Researcher: The surface in question is one face of a small β-sheet plus the flexible tail beside it, mostly greasy, with an acidic side chain within reach. It belongs to the molybdopterin synthase sulfur carrier subunit from Alteromonas, a small protein whose C-terminal Gly-Gly carries sulfur for molybdenum cofactor synthesis.
Target sequence: MMKVKLFAQIREVTGTESLEMAVPDDATIEGVRQALMAKGPQWQQALSANVLCACNQTLCDGTMVVSEQDEVAFFPPVTGG
The binder is an antibody Fv, numbered sequentially along each chain.
Starting VH and VL: VH: EVQLVESGGGLIQPGGSLRLSCAASGFTFSKYDMSWVRQAPGKGLEWVSVIATGGSTYYADSVKGRFTISRDNSKNTLYLQMSSLRAEDTAVYYCARIDKIRIDYWGQGTMVTVSS VL: DIQMTQSPFTLSASVGDRVTITCRASQSIYIFLNWYQQKPGKAPKLLIYAASRLQSGVPSRFSGSESGTDFTLTISSLQPEDFATYYCQQTDSGPWTFGQGTKVEIK

Here is the predicted structure of the unmutated complex.
């Protein structure tokens, strides 16, 4: 299982600070974002645009490959962290 | 090269108004969030305001209701309209470009002095 | 509001010294911390962002690290051009706040 952390407006809109999930079939940060967006409308709203990411506390982009035991974070670029 | 050039500072009496401008060049202005950060003489840095690319604005509590940040993307210019100025607003005001949770470029600043 | 407490306020050092500056956040801010350098009469310059990422064009003698709510800027071998004031900044939540600054002076 990998861990996902959500910050600021993303956390507030989804009502979720953290969760665990399986590595998606598309094993990248983008794949994780898409899998999370499939959870429902609030998730689509929070994660659809203007989202930055980190993997294991290192800023990265959506092409970064993920694996089991990784920690992925999503956050907005400016306000609310 | 990225350039940010502030102007509009000066000496003003308490209660007065002043408009700061920041002329931006060397990048696609409309794609970046922009901010004002100030520094009182001999003091540290204080965030003042930010305007997002979508137009949302945010302010430090010390300036809410008195300062208005705005931008004109057709002129590549950031503005800070200051009103009801106080002695504690005396500072160098920096124009700042925001890229991915960081201020990656700063202007040279413009000095605002609020004194009777 | 998140308070950022820097220490020390002033640090005297010689060229070649290893310099460590600490910034403590009043609550968890994850990786959302930046370090800036400012010389007298000049605008600040970004050194480190996201706690540990080196900004393009910044010498590799600068590094950043974190442990919990404690963040550290390290200069591995101080150079003459490194005498300046250093500020941390949190970008976790608004209002974005800066530390008070640490002035690094010639011993």
What holds it there?

Modeller: Prefixes H: and L: mark the binder's chains; residues without a prefix are the target's. Poses and outcomes alike are computed, not measured, so every statement about binding is a prediction drawn from modelled structures.

In the starting pose, L:Y30 lies against F7, Q57 and A73 and hydrogen-bonds to E71. L:I31 covers Q57, and L:F32 covers F7 and F75. L:Y49 and L:A50 sit on L59, while the L:R53 side chain hydrogen-bonds to that residue's backbone. On the heavy chain, H:K100 rests on L52, and H:I101 contacts F75 and P77, with a backbone-to-backbone hydrogen bond to P77. H:D33 and L:W96 both meet V78.

Researcher: Take L:F32M/A50V first. Does a flexible side chain at 32 and a larger one at 50 suit this surface?

Modeller: This variant is a much poorer predicted binder, so the start remains the current lead. L:F32 covers F7 and F75, and L:A50 touches L59; the variant has no reliable pose to show what replaces those contacts. Losing an aromatic ring between two phenylalanines may hurt, but the pair can't be separated.

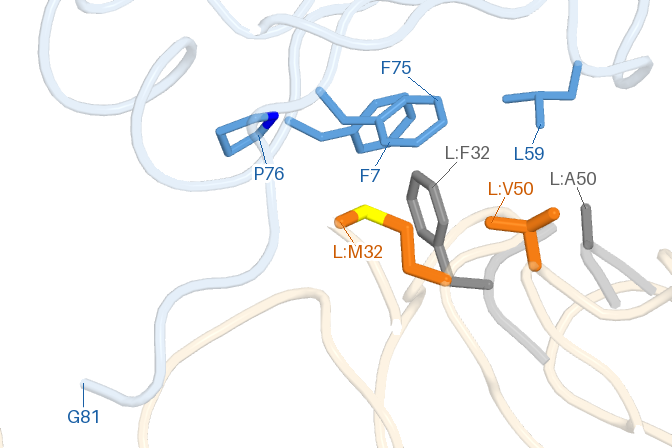
L:F32M/A50V near F7, L59 and F75, with old side chains gray, new ones orange and target residues blue. Dashes in these pictures mark polar contacts in a single prediction; only those that persist from model to model count as bonds in the text.

Researcher: What about L:I31F/F32L/R53I?

Modeller: Predicted affinity decreases sharply, and the lead stands. The substitutions affect the contact with Q57, the ring against F7 and F75, and the hydrogen bond to the L59 backbone. Isoleucine can't make that last bond through its side chain, which may contribute. The new placement is too uncertain to read, and no single change can be blamed.

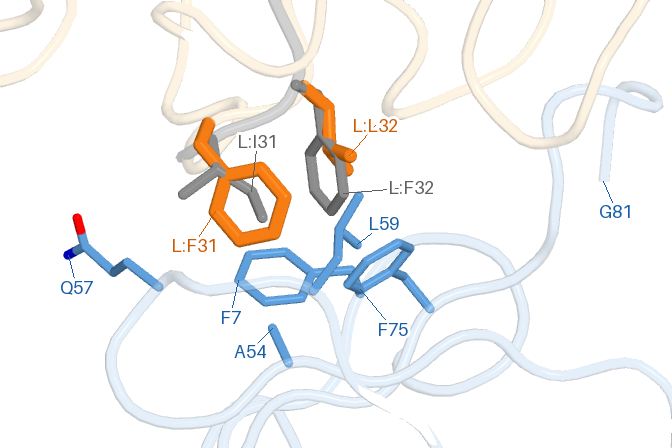
L:I31F and L:F32L near F7, Q57 and F75.

Researcher: Next is H:V50I/L:Y30P/L:W96L.

Modeller: It is predicted to bind far more weakly, and the lead is kept. H:V50 has no steady target contact to begin with. L:Y30 reaches F7, Q57, A73 and E71, and L:W96 lies on V78. Proline has neither tyrosine's ring nor its hydroxyl, a plausible part of the loss, though the three changes come together and the model offers no dependable pose.

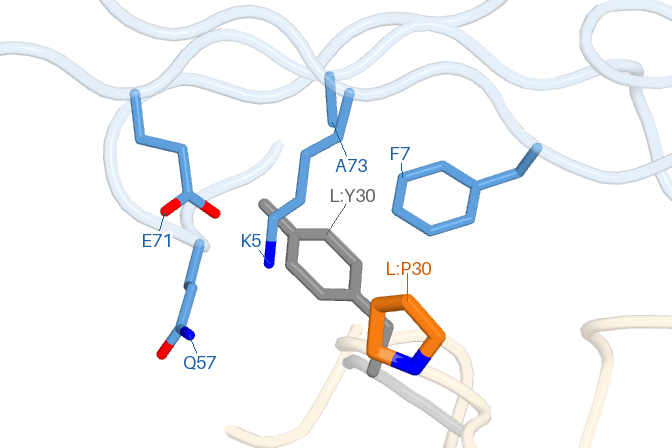
L:Y30P near F7, Q57, E71 and A73.

Researcher: And H:D33Y/L:F32M/L:A50E?

Modeller: Predicted binding is much weaker, so nothing carries forward. H:D33 starts on V78, L:F32 on F7 and F75, and L:A50 on L59. Placing a charged glutamate by greasy L59 looks unfavorable, but that is only an inference: the variant's own pose is unreliable, and the substitutions aren't isolated.

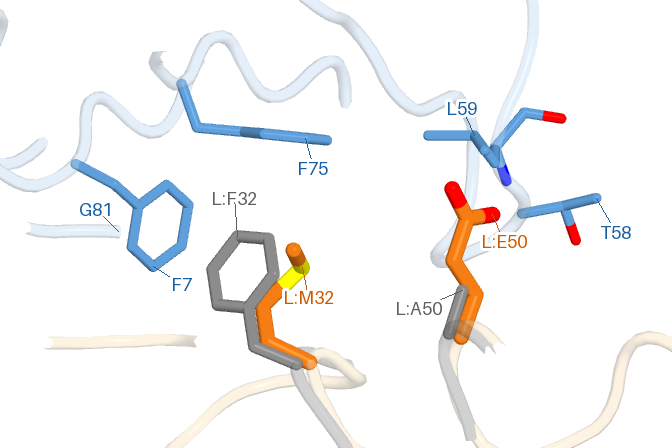
L:F32M/A50E near F7, L59 and F75, with the variant laid onto the earlier design's pose.

Researcher: Try H:D33S alone, then. Does V78 care about losing the acid?

Modeller: Hardly: predicted affinity is about unchanged, and the lead keeps H:D33. Serine only grazes V78, where aspartate sits more firmly against it. Since V78 is nonpolar, it probably gains little from either polar side chain.

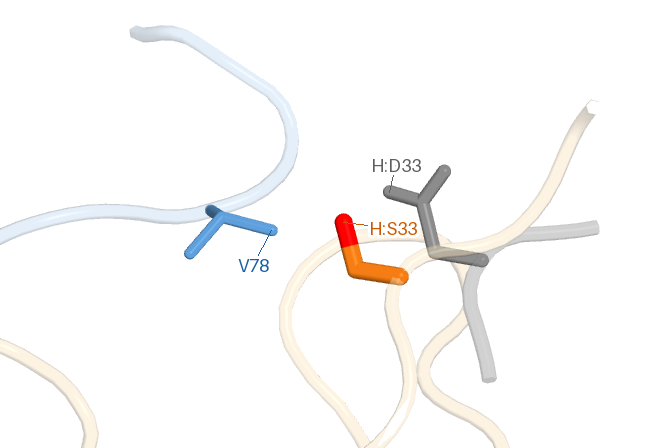
H:D33S beside V78.

Researcher: Now H:D33S returns with two partners, as H:D33S/Y58D/L:R53V.

Modeller: This one is a better predicted binder and becomes the current lead. H:S33 again only grazes V78. H:Y58 has no steady contact, whereas H:D58 lightly touches G80 and G81. L:V53 gives up arginine's hydrogen bond to the L59 backbone and lies against L59 instead, a sensible match of greasy with greasy. H:D33S alone changes little, but the credit can't be divided between the other two or their combination.

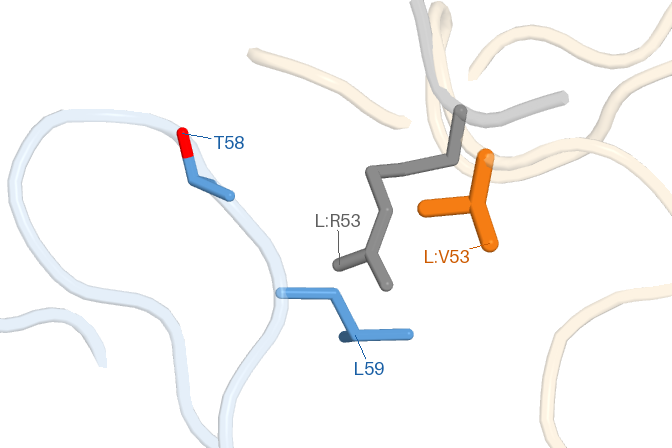
L:R53V near T58 and L59.

Researcher: From that lead, consider H:I101G/L:Y49V, which trims both chains.

Modeller: The trimmed variant is predicted to bind more weakly, and the lead stays. H:G101 keeps the backbone hydrogen bond to P77 but loses the side-chain contact with F75 and P77. L:V49 no longer holds L59, which L:Y49 covers. Less nonpolar surface is buried on both sides, a likely reason, with the shares unknown.

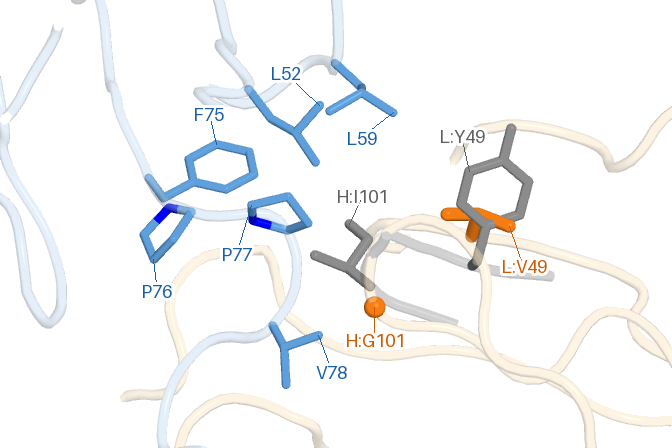
H:I101G and L:Y49V near L59, F75 and P77.

Researcher: H:I103F adds a ring further along the same heavy-chain loop. Any effect?

Modeller: Essentially none in predicted affinity, so the lead is unchanged. Neither isoleucine nor phenylalanine at H:103 has a steady target contact, which fits the flat result. H:S33 does gain a hydrogen bond to T79, without visible benefit.

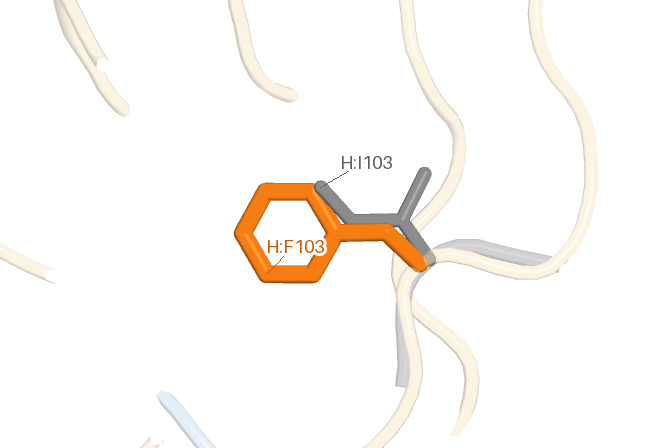
H:I103F, with no target residue close enough to be drawn.

Researcher: H:I101V is a gentler trim than glycine. Is it tolerated?

Modeller: Not here: it is a poorer predicted binder, and H:I101 stays. Valine still sits on F75 and keeps the backbone hydrogen bond to P77, but its side chain no longer covers P77. Its smaller nonpolar surface may account for the drop.

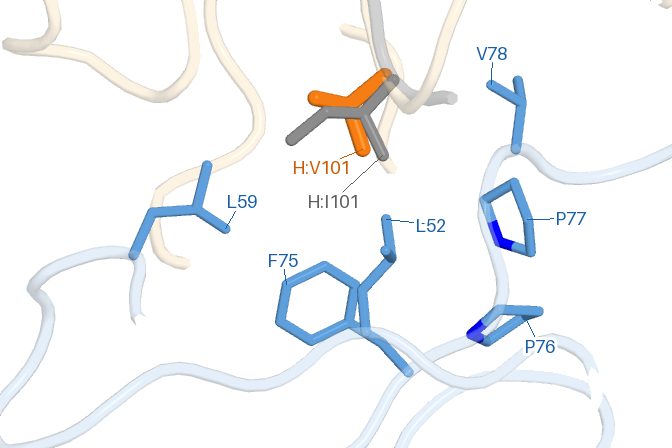
H:I101V near F75 and P77.

Researcher: L:T91L puts a greasy side chain where threonine has no steady contact.

Modeller: Predicted binding is stronger, and this variant is the new current lead. L:L91 now lies against V78. As this is the only substitution, the gain belongs to it, and one nonpolar side chain covering another is the probable reason.

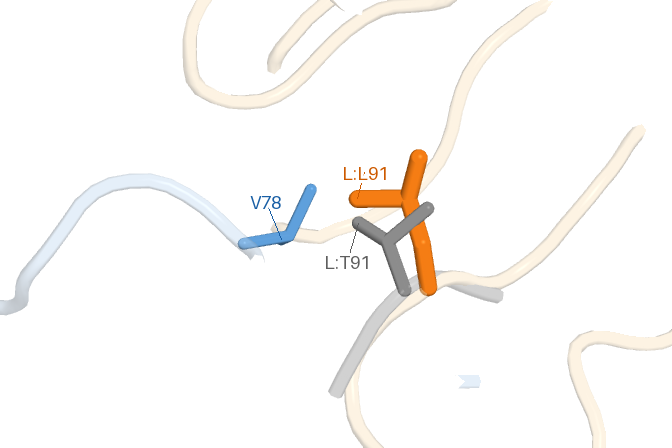
L:T91L beside V78.

Researcher: With L:L91 in place, how does H:S56L/I98V/I101V fare?

Modeller: It is a far poorer predicted binder, so the lead holds. H:L56 brushes Q9 rather than T79, H:V98 still brushes V78, and H:101 goes from L59 and F75 to F75 and P77, with a backbone hydrogen bond to P77. The whole pose shifts. L:F32 reaches T79, and the backbones of L:L91 and L:G94 bond to T79 and G80, but H:K100 loses its backbone bond to V78. New contacts evidently don't guarantee a better prediction, and the cause can't be assigned.

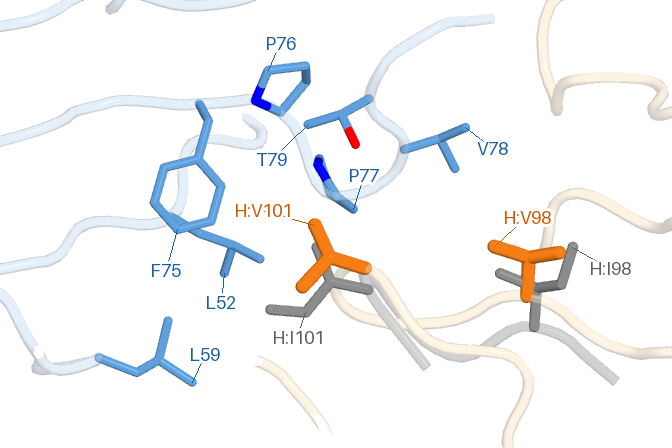
H:I98V and H:I101V near F75, P77 and V78.

Researcher: Then H:K100D/L:Y30V/L:G94A.

Modeller: Predicted affinity falls steeply, and the lead remains. H:K100 covers L52 and bonds to V78 through its backbone; L:Y30 holds F7, Q57, A73 and E71; L:G94 makes a backbone hydrogen bond to G81. Valine's side chain can't hydrogen-bond to E71 as tyrosine does, one possible reason. The variant has no trustworthy pose, and the three effects stay entangled.

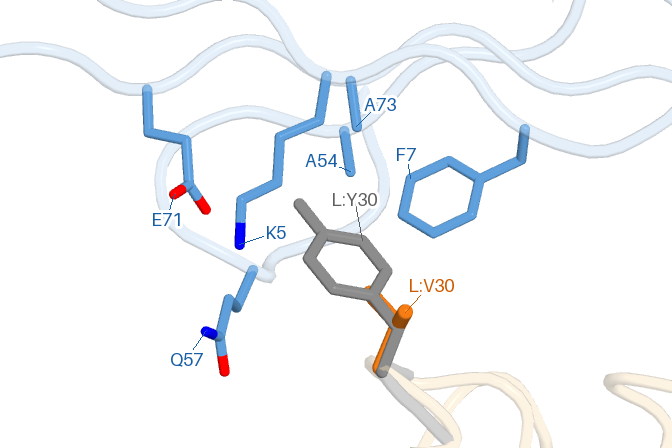
L:Y30V near F7, Q57, E71 and A73, with the variant laid onto the earlier design's pose.

Researcher: H:S56L was part of an earlier group. What does it do alone?

Modeller: It is predicted to weaken binding, and serine is retained. H:S56 only brushes T79, and H:L56 finds no steady contact at all. An exposed greasy side chain with nothing to cover is a plausible liability.

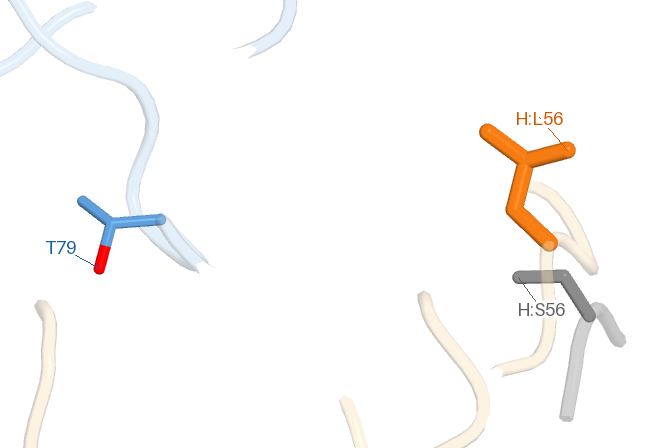
H:S56L beside T79.

Researcher: How about H:D58T/L:F32M/L:P95S?

Modeller: Much weaker predicted binding, so the lead stays, yet the contacts don't explain why. H:T58 hydrogen-bonds to the T79 backbone and covers G80, where H:D58 only brushes G81. L:M32 still reaches F7 and F75. H:I98 settles on V78, H:I101 on L52, and L:D92 forms a salt bridge with R11. Against that, L:A50 leaves L59 and L:S95 loses a light touch on G81.

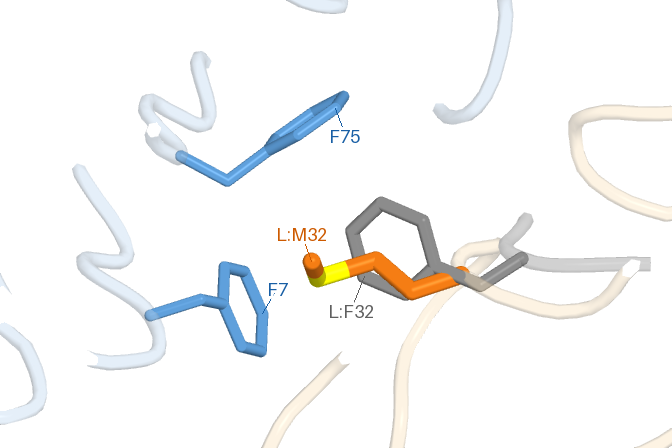
L:F32M near F7 and F75.

Researcher: H:K100G/L:V53T shortens one side chain and makes another more polar.

Modeller: The pair is a better predicted binder and becomes the current lead. H:G100 gives up lysine's cover of L52 but keeps the backbone hydrogen bond to V78. L:T53 touches L59 more lightly than L:V53 does. Both side-chain contacts shrink, so the contacts don't account for the gain, nor can it be split between the two.

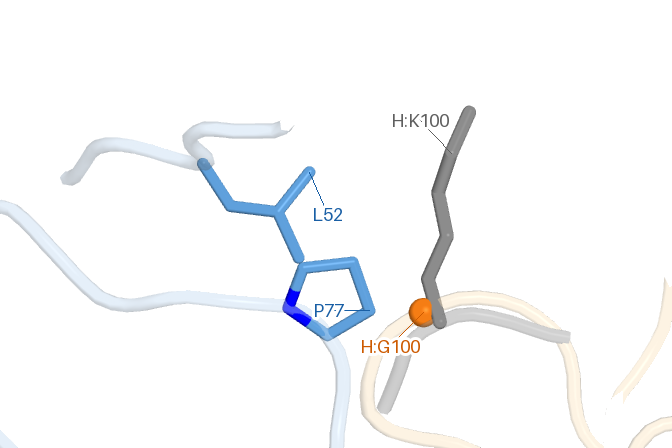
H:K100G near L52 and P77.

Researcher: Does H:I101V behave differently on this lead?

Modeller: Yes: predicted affinity is about the same this time, and the lead keeps isoleucine. Both side chains rest on F75 and V78, which fits the even result. The cost of valine evidently depends on the surrounding design.

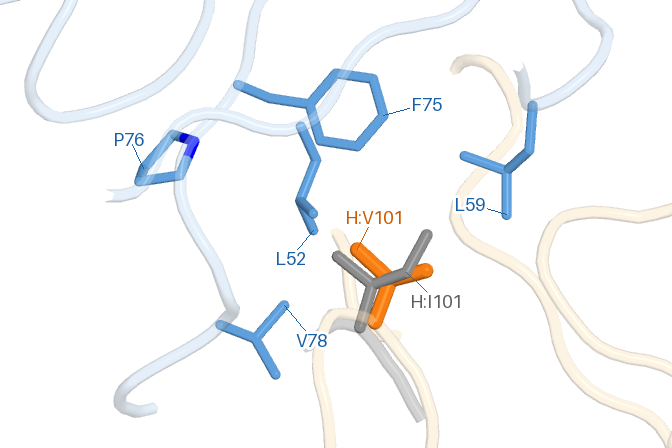
H:I101V near F75 and V78.

Researcher: Which design is best overall, then?

Modeller: The lead carrying H:D33S/Y58D/K100G and L:R53T/T91L, a far better predicted binder than the start.
Best design, VH and VL: VH: EVQLVESGGGLIQPGGSLRLSCAASGFTFSKYSMSWVRQAPGKGLEWVSVIATGGSTDYADSVKGRFTISRDNSKNTLYLQMSSLRAEDTAVYYCARIDGIRIDYWGQGTMVTVSS VL: DIQMTQSPFTLSASVGDRVTITCRASQSIYIFLNWYQQKPGKAPKLLIYAASTLQSGVPSRFSGSESGTDFTLTISSLQPEDFATYYCQQLDSGPWTFGQGTKVEIK

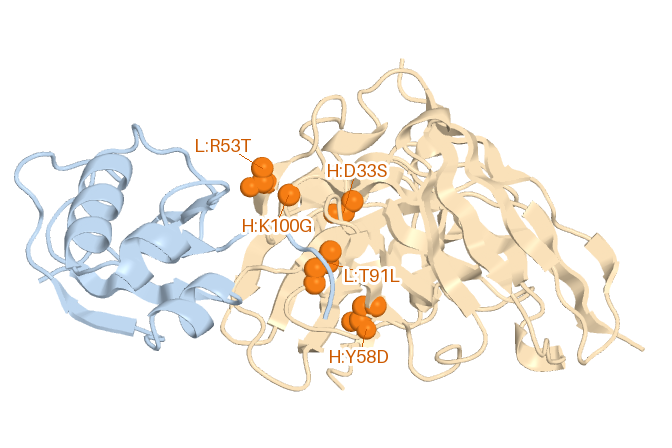
The whole complex, target pale blue and binder pale orange, with side chains that differ from the start as orange spheres.

Researcher: What does this target want from a binder?

Modeller: The predictions favor a greasy, partly aromatic light-chain surface. L:Y30 spans F7, Q57 and A73 and bonds to E71; L:F32 covers F7 and F75. Every variant replacing either does much worse, but always alongside other changes, so keeping both is prudent rather than proven. L:Y49 and the small L:A50 cover L59. Near V78, leucine at L:91 is the clearest gain, beside L:W96.

On the heavy chain, a branched nonpolar side chain suits H:101 against F75; isoleucine is the safer choice, since valine costs affinity in one background and not another. Glycine at H:100 and aspartate at H:58 appear in improved designs, but neither is tested alone. L:53 accepts valine or threonine in improved combinations, while H:33 tolerates serine.

The predictions advise against leucine at H:56, and suggest caution about trimming L:Y49 and H:I101 together or placing a charge at L:50. They also warn against judging a design by its contacts alone.